# Minibinder design against an abasic site processing protein

The target is the abasic site processing protein from a Gemmatimonadaceae bacterium.

Target sequence: MCGRATIIETGESIPDRFSFSERTNSYSIFRPRYNLSPRQDILVIHVDPETARPTLRAMHWNFVPGHLRGADEVARFDREYSTFNARLERASSAPTFRSAWRRQRCLVIVDGIIEWTGAKGSRVPYRIRRPDGAPFAMAGLWDRWQGVDGDPLWSCTVIVGAADEWFGRYHHRMARLLEPEQYERWLDPALTDASAVQALLEEHPYPMETLVADRISPRVNNPGYDAADCITPVAG

Starting binder sequence: SEEKLRKDLKDVLLHILTAKYPEGSYEFDEKDKEIKKELNAMSLEELQKLEKELREKYKDNFYIMYMFKQFDKEN

All structures shown here, and the effect of each sequence change, are computed predictions rather than measurements.

## P22K and F28H

The starting design is the first reference. Its loop residue P22 rests against target S82 and F84, and F28 in helix 2 lies against target R87. The double mutant scores far below the reference and is dropped. It has no reliable placement on the target. Losing the rigid proline or the phenyl ring beside the arginine could each be responsible.

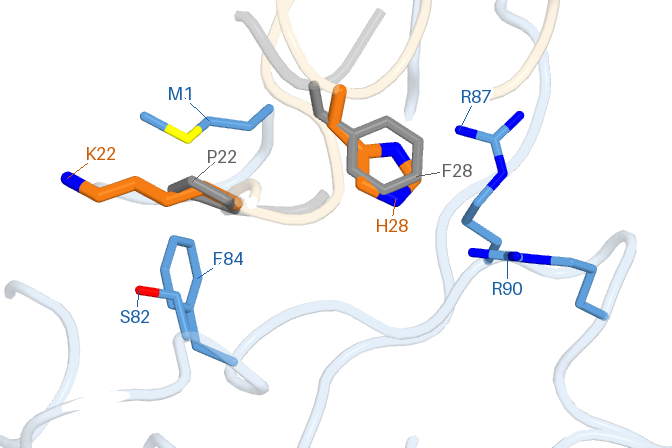
P22K and F28H near target S82, F84, R87 and R90, with old side chains gray, new ones orange and target residues blue. In every panel, a dashed line is a polar contact in that particular model; some don't hold up in repeat predictions, and the text doesn't count them.

## E74W

Binder E74, in helix 4, only grazes target R98. The mutant scores level with the reference, which stays. The tryptophan lies against target P95 and R98, and binder H15 gains a hydrogen bond to target T96, but binder Q70 loses its bond to R98. These gains and losses may cancel.

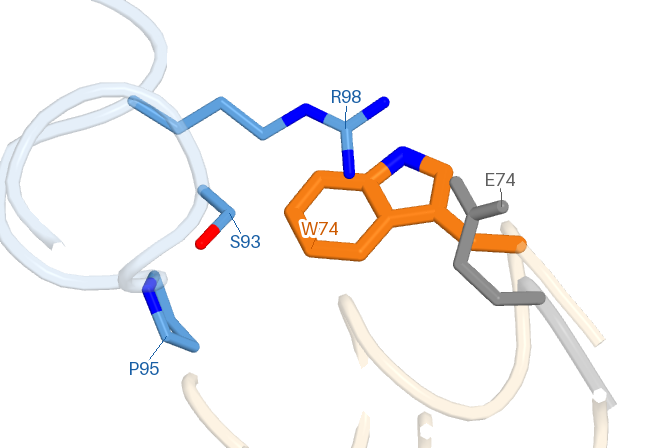
E74W with target S93, P95 and R98.

## E23D and Y63F

Binder E23 forms a salt bridge with target R87 and a backbone hydrogen bond to target N85. Binder Y63 sits among target P65, F77, Y81 and T96, hydrogen bonding to T96. The mutant underperforms badly in silico and is discarded, with no dependable bound structure. The shorter aspartate may reach R87 poorly and phenylalanine lacks the hydroxyl, but this pair cannot separate the effects.

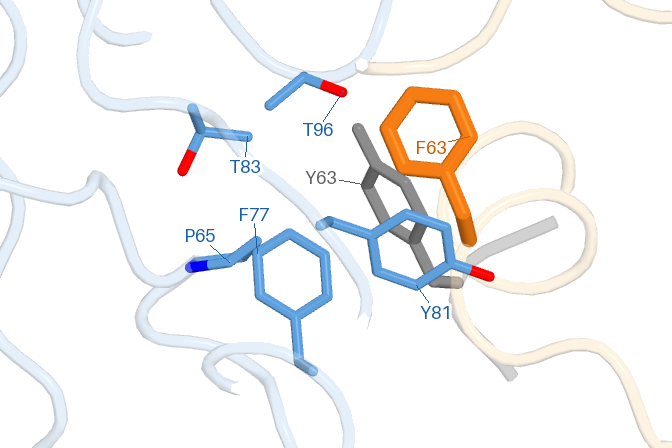
Y63F with target P65, F77, Y81, T83 and T96.

## F62E

Binder F62, in helix 4, leans on target R69 and E73. The mutant is predicted to bind far better and becomes the reference. The glutamate forms a salt bridge with R69, hydrogen bonds to its backbone and also touches target L68. These polar interactions probably suit the loop better than a phenyl ring does, despite the nearby negative charge of E73.

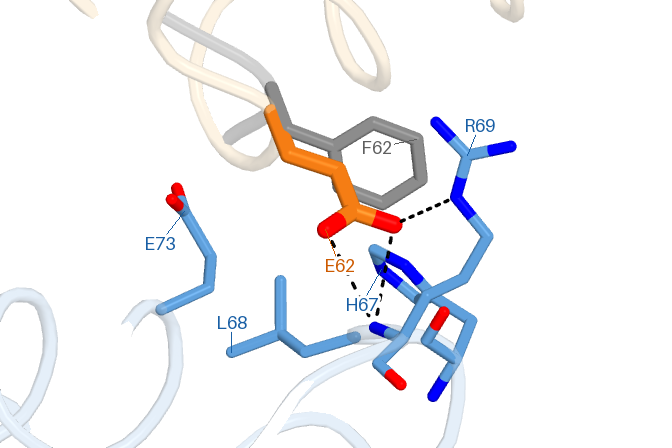
F62E with target H67, L68, R69 and E73.

## H15F

In the new reference, H15 of binder helix 1 touches target P95 and hydrogen bonds to T96. The change makes little difference in silico and is not kept. Phenylalanine trades the hydrogen bond for contact spanning target R90, A94 and P95, while R90 switches its salt bridge from binder D32 to E23. The exchange appears roughly even.

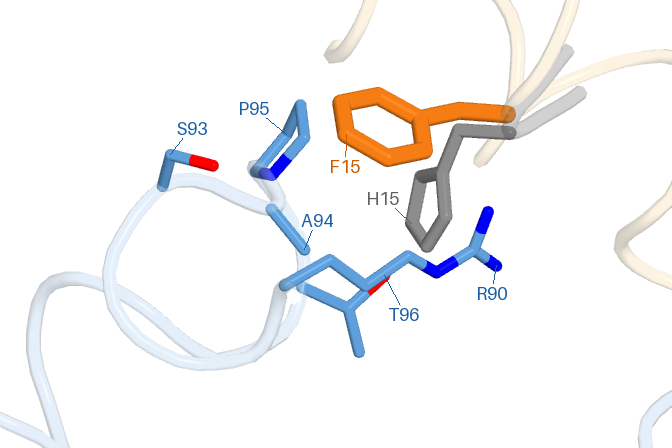
H15F with target R90, S93, A94, P95 and T96.

## N61W and E62Q

Binder N61 hydrogen bonds to target Y81, and E62 holds target R69 by its side chain and backbone. This mutant scores below the reference and is set aside. W61 spreads over target R76, E80 and Y81 without the hydrogen bond. Q62 keeps the bond to the R69 backbone but cannot form the salt bridge. Either loss could explain the drop.

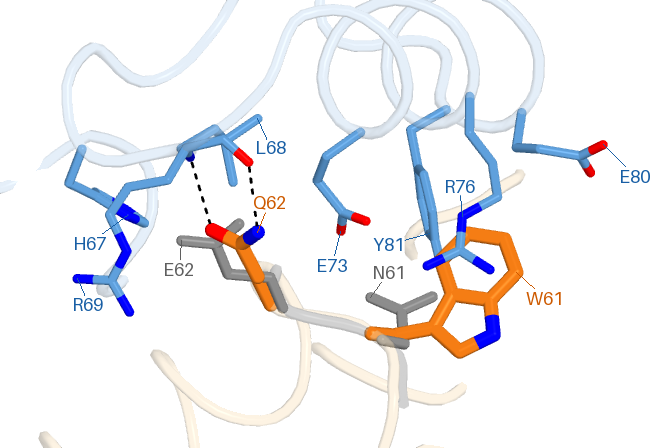
N61W and E62Q with target H67, L68, R69, E73, R76, E80 and Y81.

## E62L

Here the binder glutamate paired with target R69 is replaced on its own. Predicted binding is far worse, so E62 stays. Leucine still touches target R69 and E73 but makes neither the salt bridge nor the hydrogen bond to the R69 backbone. Phenylalanine also fares poorly here, suggesting that nonpolar contact cannot replace those interactions.

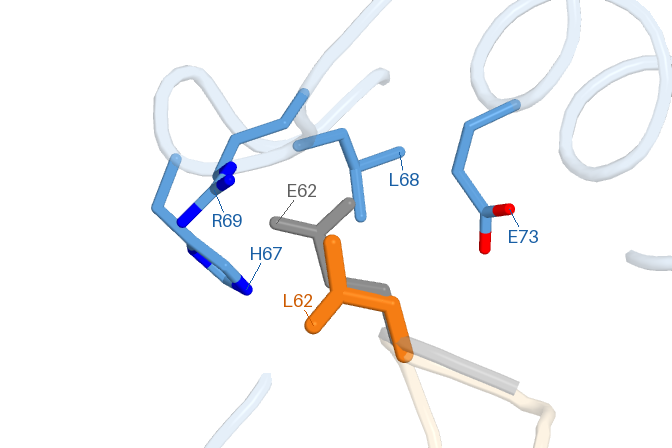
E62L with target H67, L68, R69 and E73.

## I64A

Binder I64, in helix 4, contacts target Y81. The alanine mutant scores well below the reference, a large loss, and is rejected. Its position on the target is uncertain. Isoleucine's bulk may support Y81 or hold the binder's own helices together, though the contacts cannot establish which.

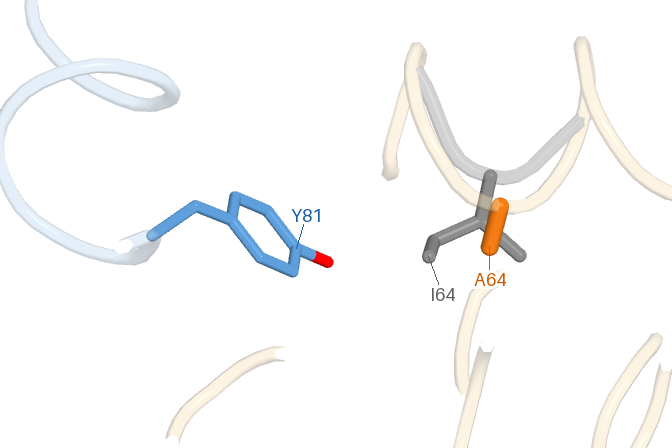
I64A with target Y81.

## H15F and G24K

Binder H15 contacts target P95 and T96, while G24 makes a backbone hydrogen bond to target H171. The pair scores about the same as the reference, which is retained. F15 covers target R90, A94, P95 and T96. K24 keeps the H171 bond, reaches target N85, V160 and R173, and forms a salt bridge with target E115. Since H15F alone is also neutral, the lysine seems to add little, perhaps because burying a flexible, charged side chain has its own cost.

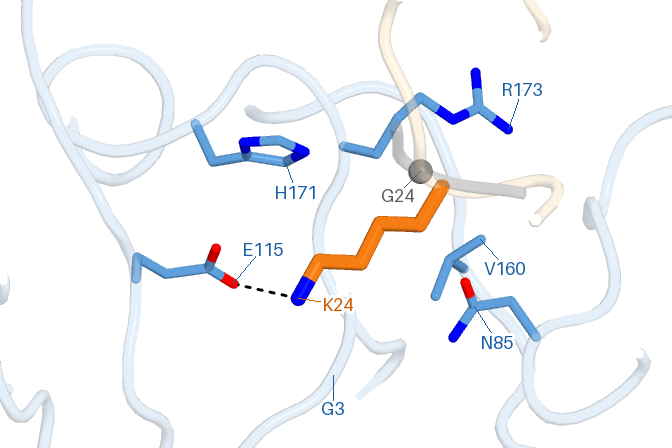
G24K with target G3, N85, E115, V160, H171 and R173.

## Y58L and Y66L

Binder Y58, in helix 3, brushes target Y81, and Y66, in helix 4, rests on target H67. The mutant underperforms by a wide margin in silico and is not carried forward. L58 has no consistent target contact, and L66 only skims target H67 and L68. Leucine may be too short to replace the rings, although neither change is tested alone.

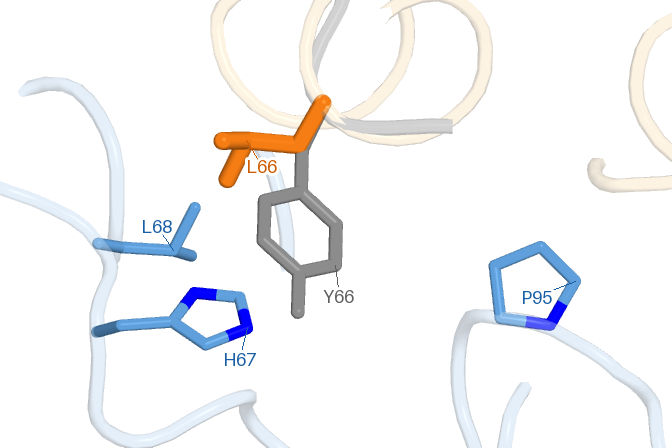
Y66L with target H67, L68 and P95.

## Y26K

Binder Y26, in helix 2, lies against target R123, H171 and H172. The mutant outperforms the reference in silico and takes its place. The lysine itself makes only faint contact with H172. Elsewhere, binder D11 gains a salt bridge with target R90 and contact with P95, and binder L14 meets R90. Binder D32 loses its R90 bridge and G24 its H171 bond. The benefit probably comes from the binder settling differently once the tyrosine is gone.

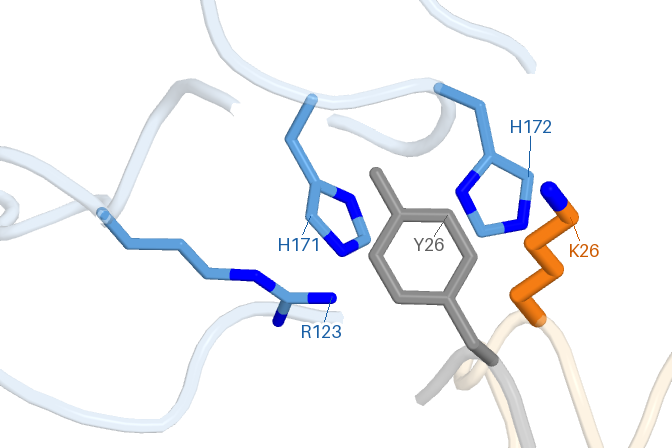
Y26K with target R123, H171 and H172.

## H15F in the K26 background

Binder H15 now lies against target F77 and Y81. This time the mutant is predicted to bind much worse, and histidine stays. F15 again sits by target R90, A94 and P95. Binder D11 loses its hold on R90 and P95, and binder T18 loses its backbone hydrogen bond to target S82. Phenylalanine seems to favor the earlier arrangement, which would explain why a previously neutral change is now costly.

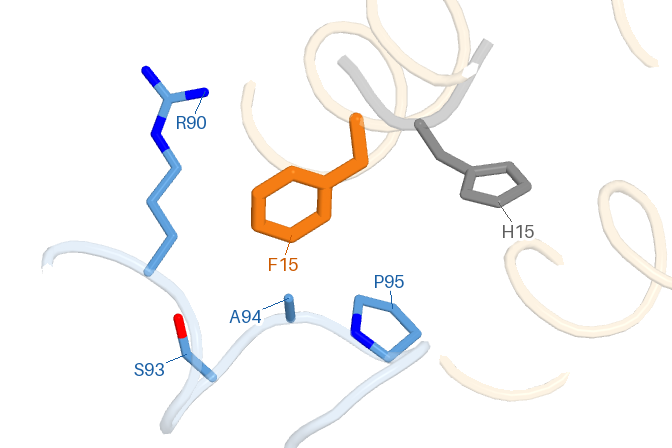
H15F with target R90, S93, A94 and P95, with the old binder laid onto the new pose.

## S25H and D29E

Binder S25 lightly touches target M1 and H172. Binder D29, in helix 2, forms salt bridges with target R87 and R173 and a hydrogen bond to H172. The mutant scores far below the reference and is dropped. E29 keeps the hydrogen bond but loses the bridges, H25 only grazes M1, and binder G24 loses its backbone bond to M1. The longer acid may fit the arginines poorly, or the histidine may disturb the loop.

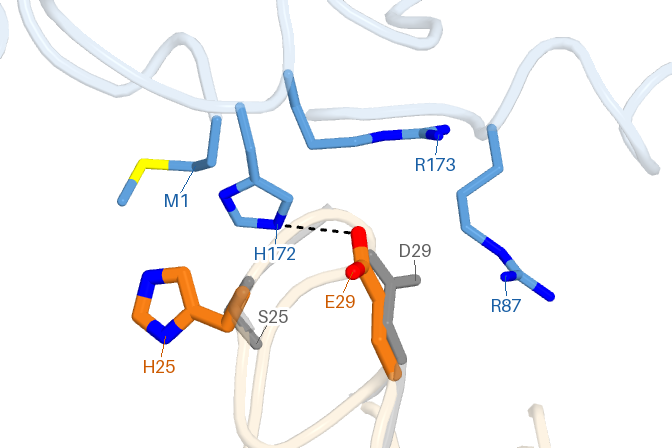
S25H and D29E with target M1, R87, H172 and R173.

## N61D and Y63F

Binder N61 hydrogen bonds to target Y81. Binder Y63 sits among target P65, H67, L68 and F77 and hydrogen bonds to T96. The mutant scores above the reference and replaces it. D61 keeps the Y81 bond despite lying near the like charge of target E80. F63 gives up the hydrogen bonding but contacts target P65, H67, F77, P95 and T96, a largely nonpolar pocket that may suit a plain ring.

Neither change can be credited alone. The result hints that E23D caused the earlier drop when paired with Y63F, though the background differs.

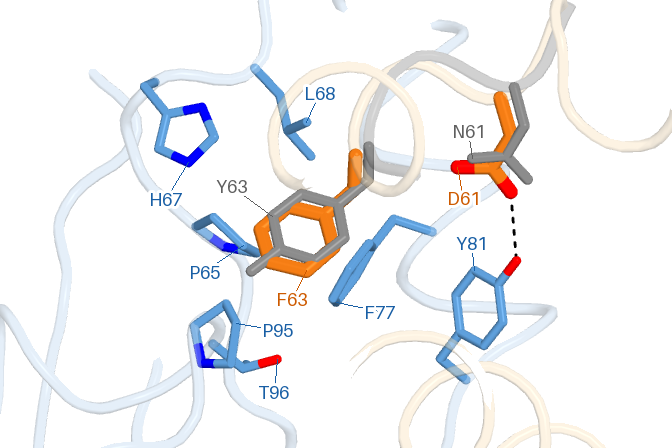
N61D and Y63F with target P65, H67, L68, F77, Y81, P95 and T96.

## D29Y

Binder D29 still bridges target R87 and R173 and hydrogen bonds to H172. With tyrosine, predicted binding is far worse, so the aspartate remains. No convincing complex emerges. A bulky neutral ring cannot form the salt bridges and may crowd the site. Together with the D29E mutant, this points to a preference for a short acid.

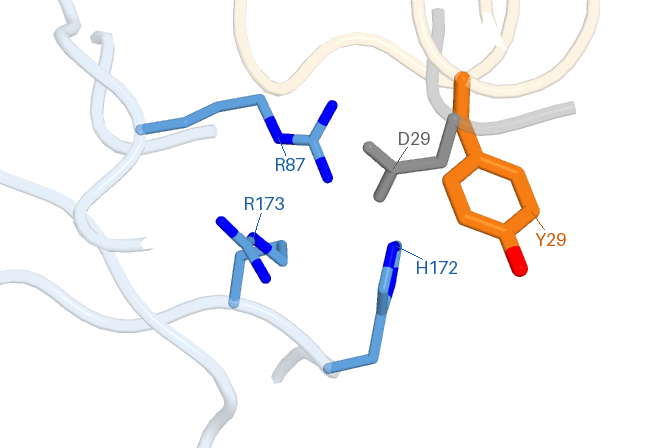
D29Y with target R87, H172 and R173.

## F28E and E62L

Binder F28 lies against target R87, and E62 pairs with target R69. The mutant heavily underperforms in silico, leaving the reference unchanged. Its placement is too uncertain to read contacts from. E62L is already very costly alone in an earlier background, so this says little about F28E.

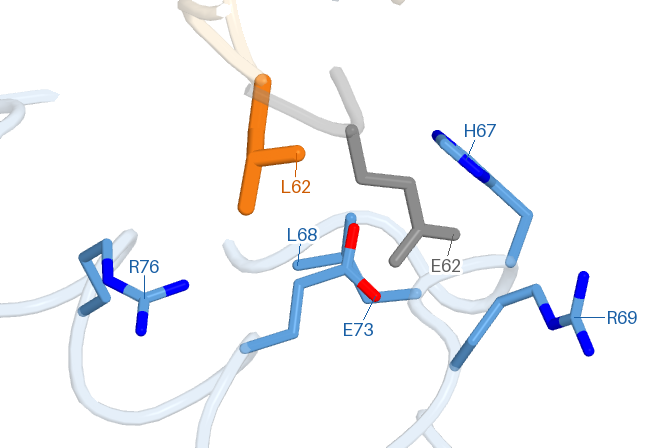
E62L with target H67, L68, R69, E73 and R76.

## Final design

The best design carries Y26K, N61D, F62E and Y63F. It scores far above the starting design, and its interface is predicted with confidence.

Final binder sequence: SEEKLRKDLKDVLLHILTAKYPEGSKEFDEKDKEIKKELNAMSLEELQKLEKELREKYKDDEFIMYMFKQFDKEN

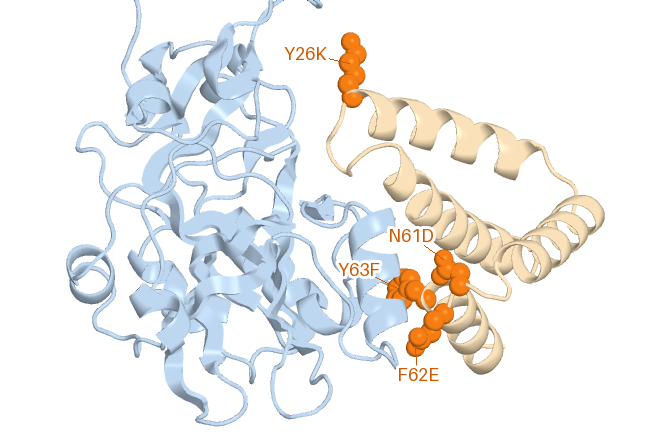
The final complex, with the target pale blue, the binder pale orange and side chains that differ from the start shown as orange spheres.

## What the target wants from a binder

The predictions favor acidic side chains placed against the target's arginines. The clearest cases are binder E62, which meets both the side chain and backbone of target R69, and the short D29 between target R87 and R173. Binder D11, E23 and D32 extend the pattern to target R90 and R87, although none is tested alone.

They also favor an aromatic ring at binder position 63, in the pocket around target P65, F77 and P95, with no apparent need for a hydroxyl when position 61 is aspartate. Near target Y81, the preferred binder has a small hydrogen-bonding residue at 61, histidine at 15 and isoleucine at 64. Lysine is preferred to tyrosine at 26. Binder P22, F28, Y58 and Y66 are reasonable to keep, though the evidence comes only from paired changes.

The predictions argue against nonpolar residues at binder position 62, a bulky ring at 29, alanine at 64, and phenylalanine at 15 once K26 is present. Extra contact from tryptophan at 74 or lysine at 24 brings no clear predicted gain.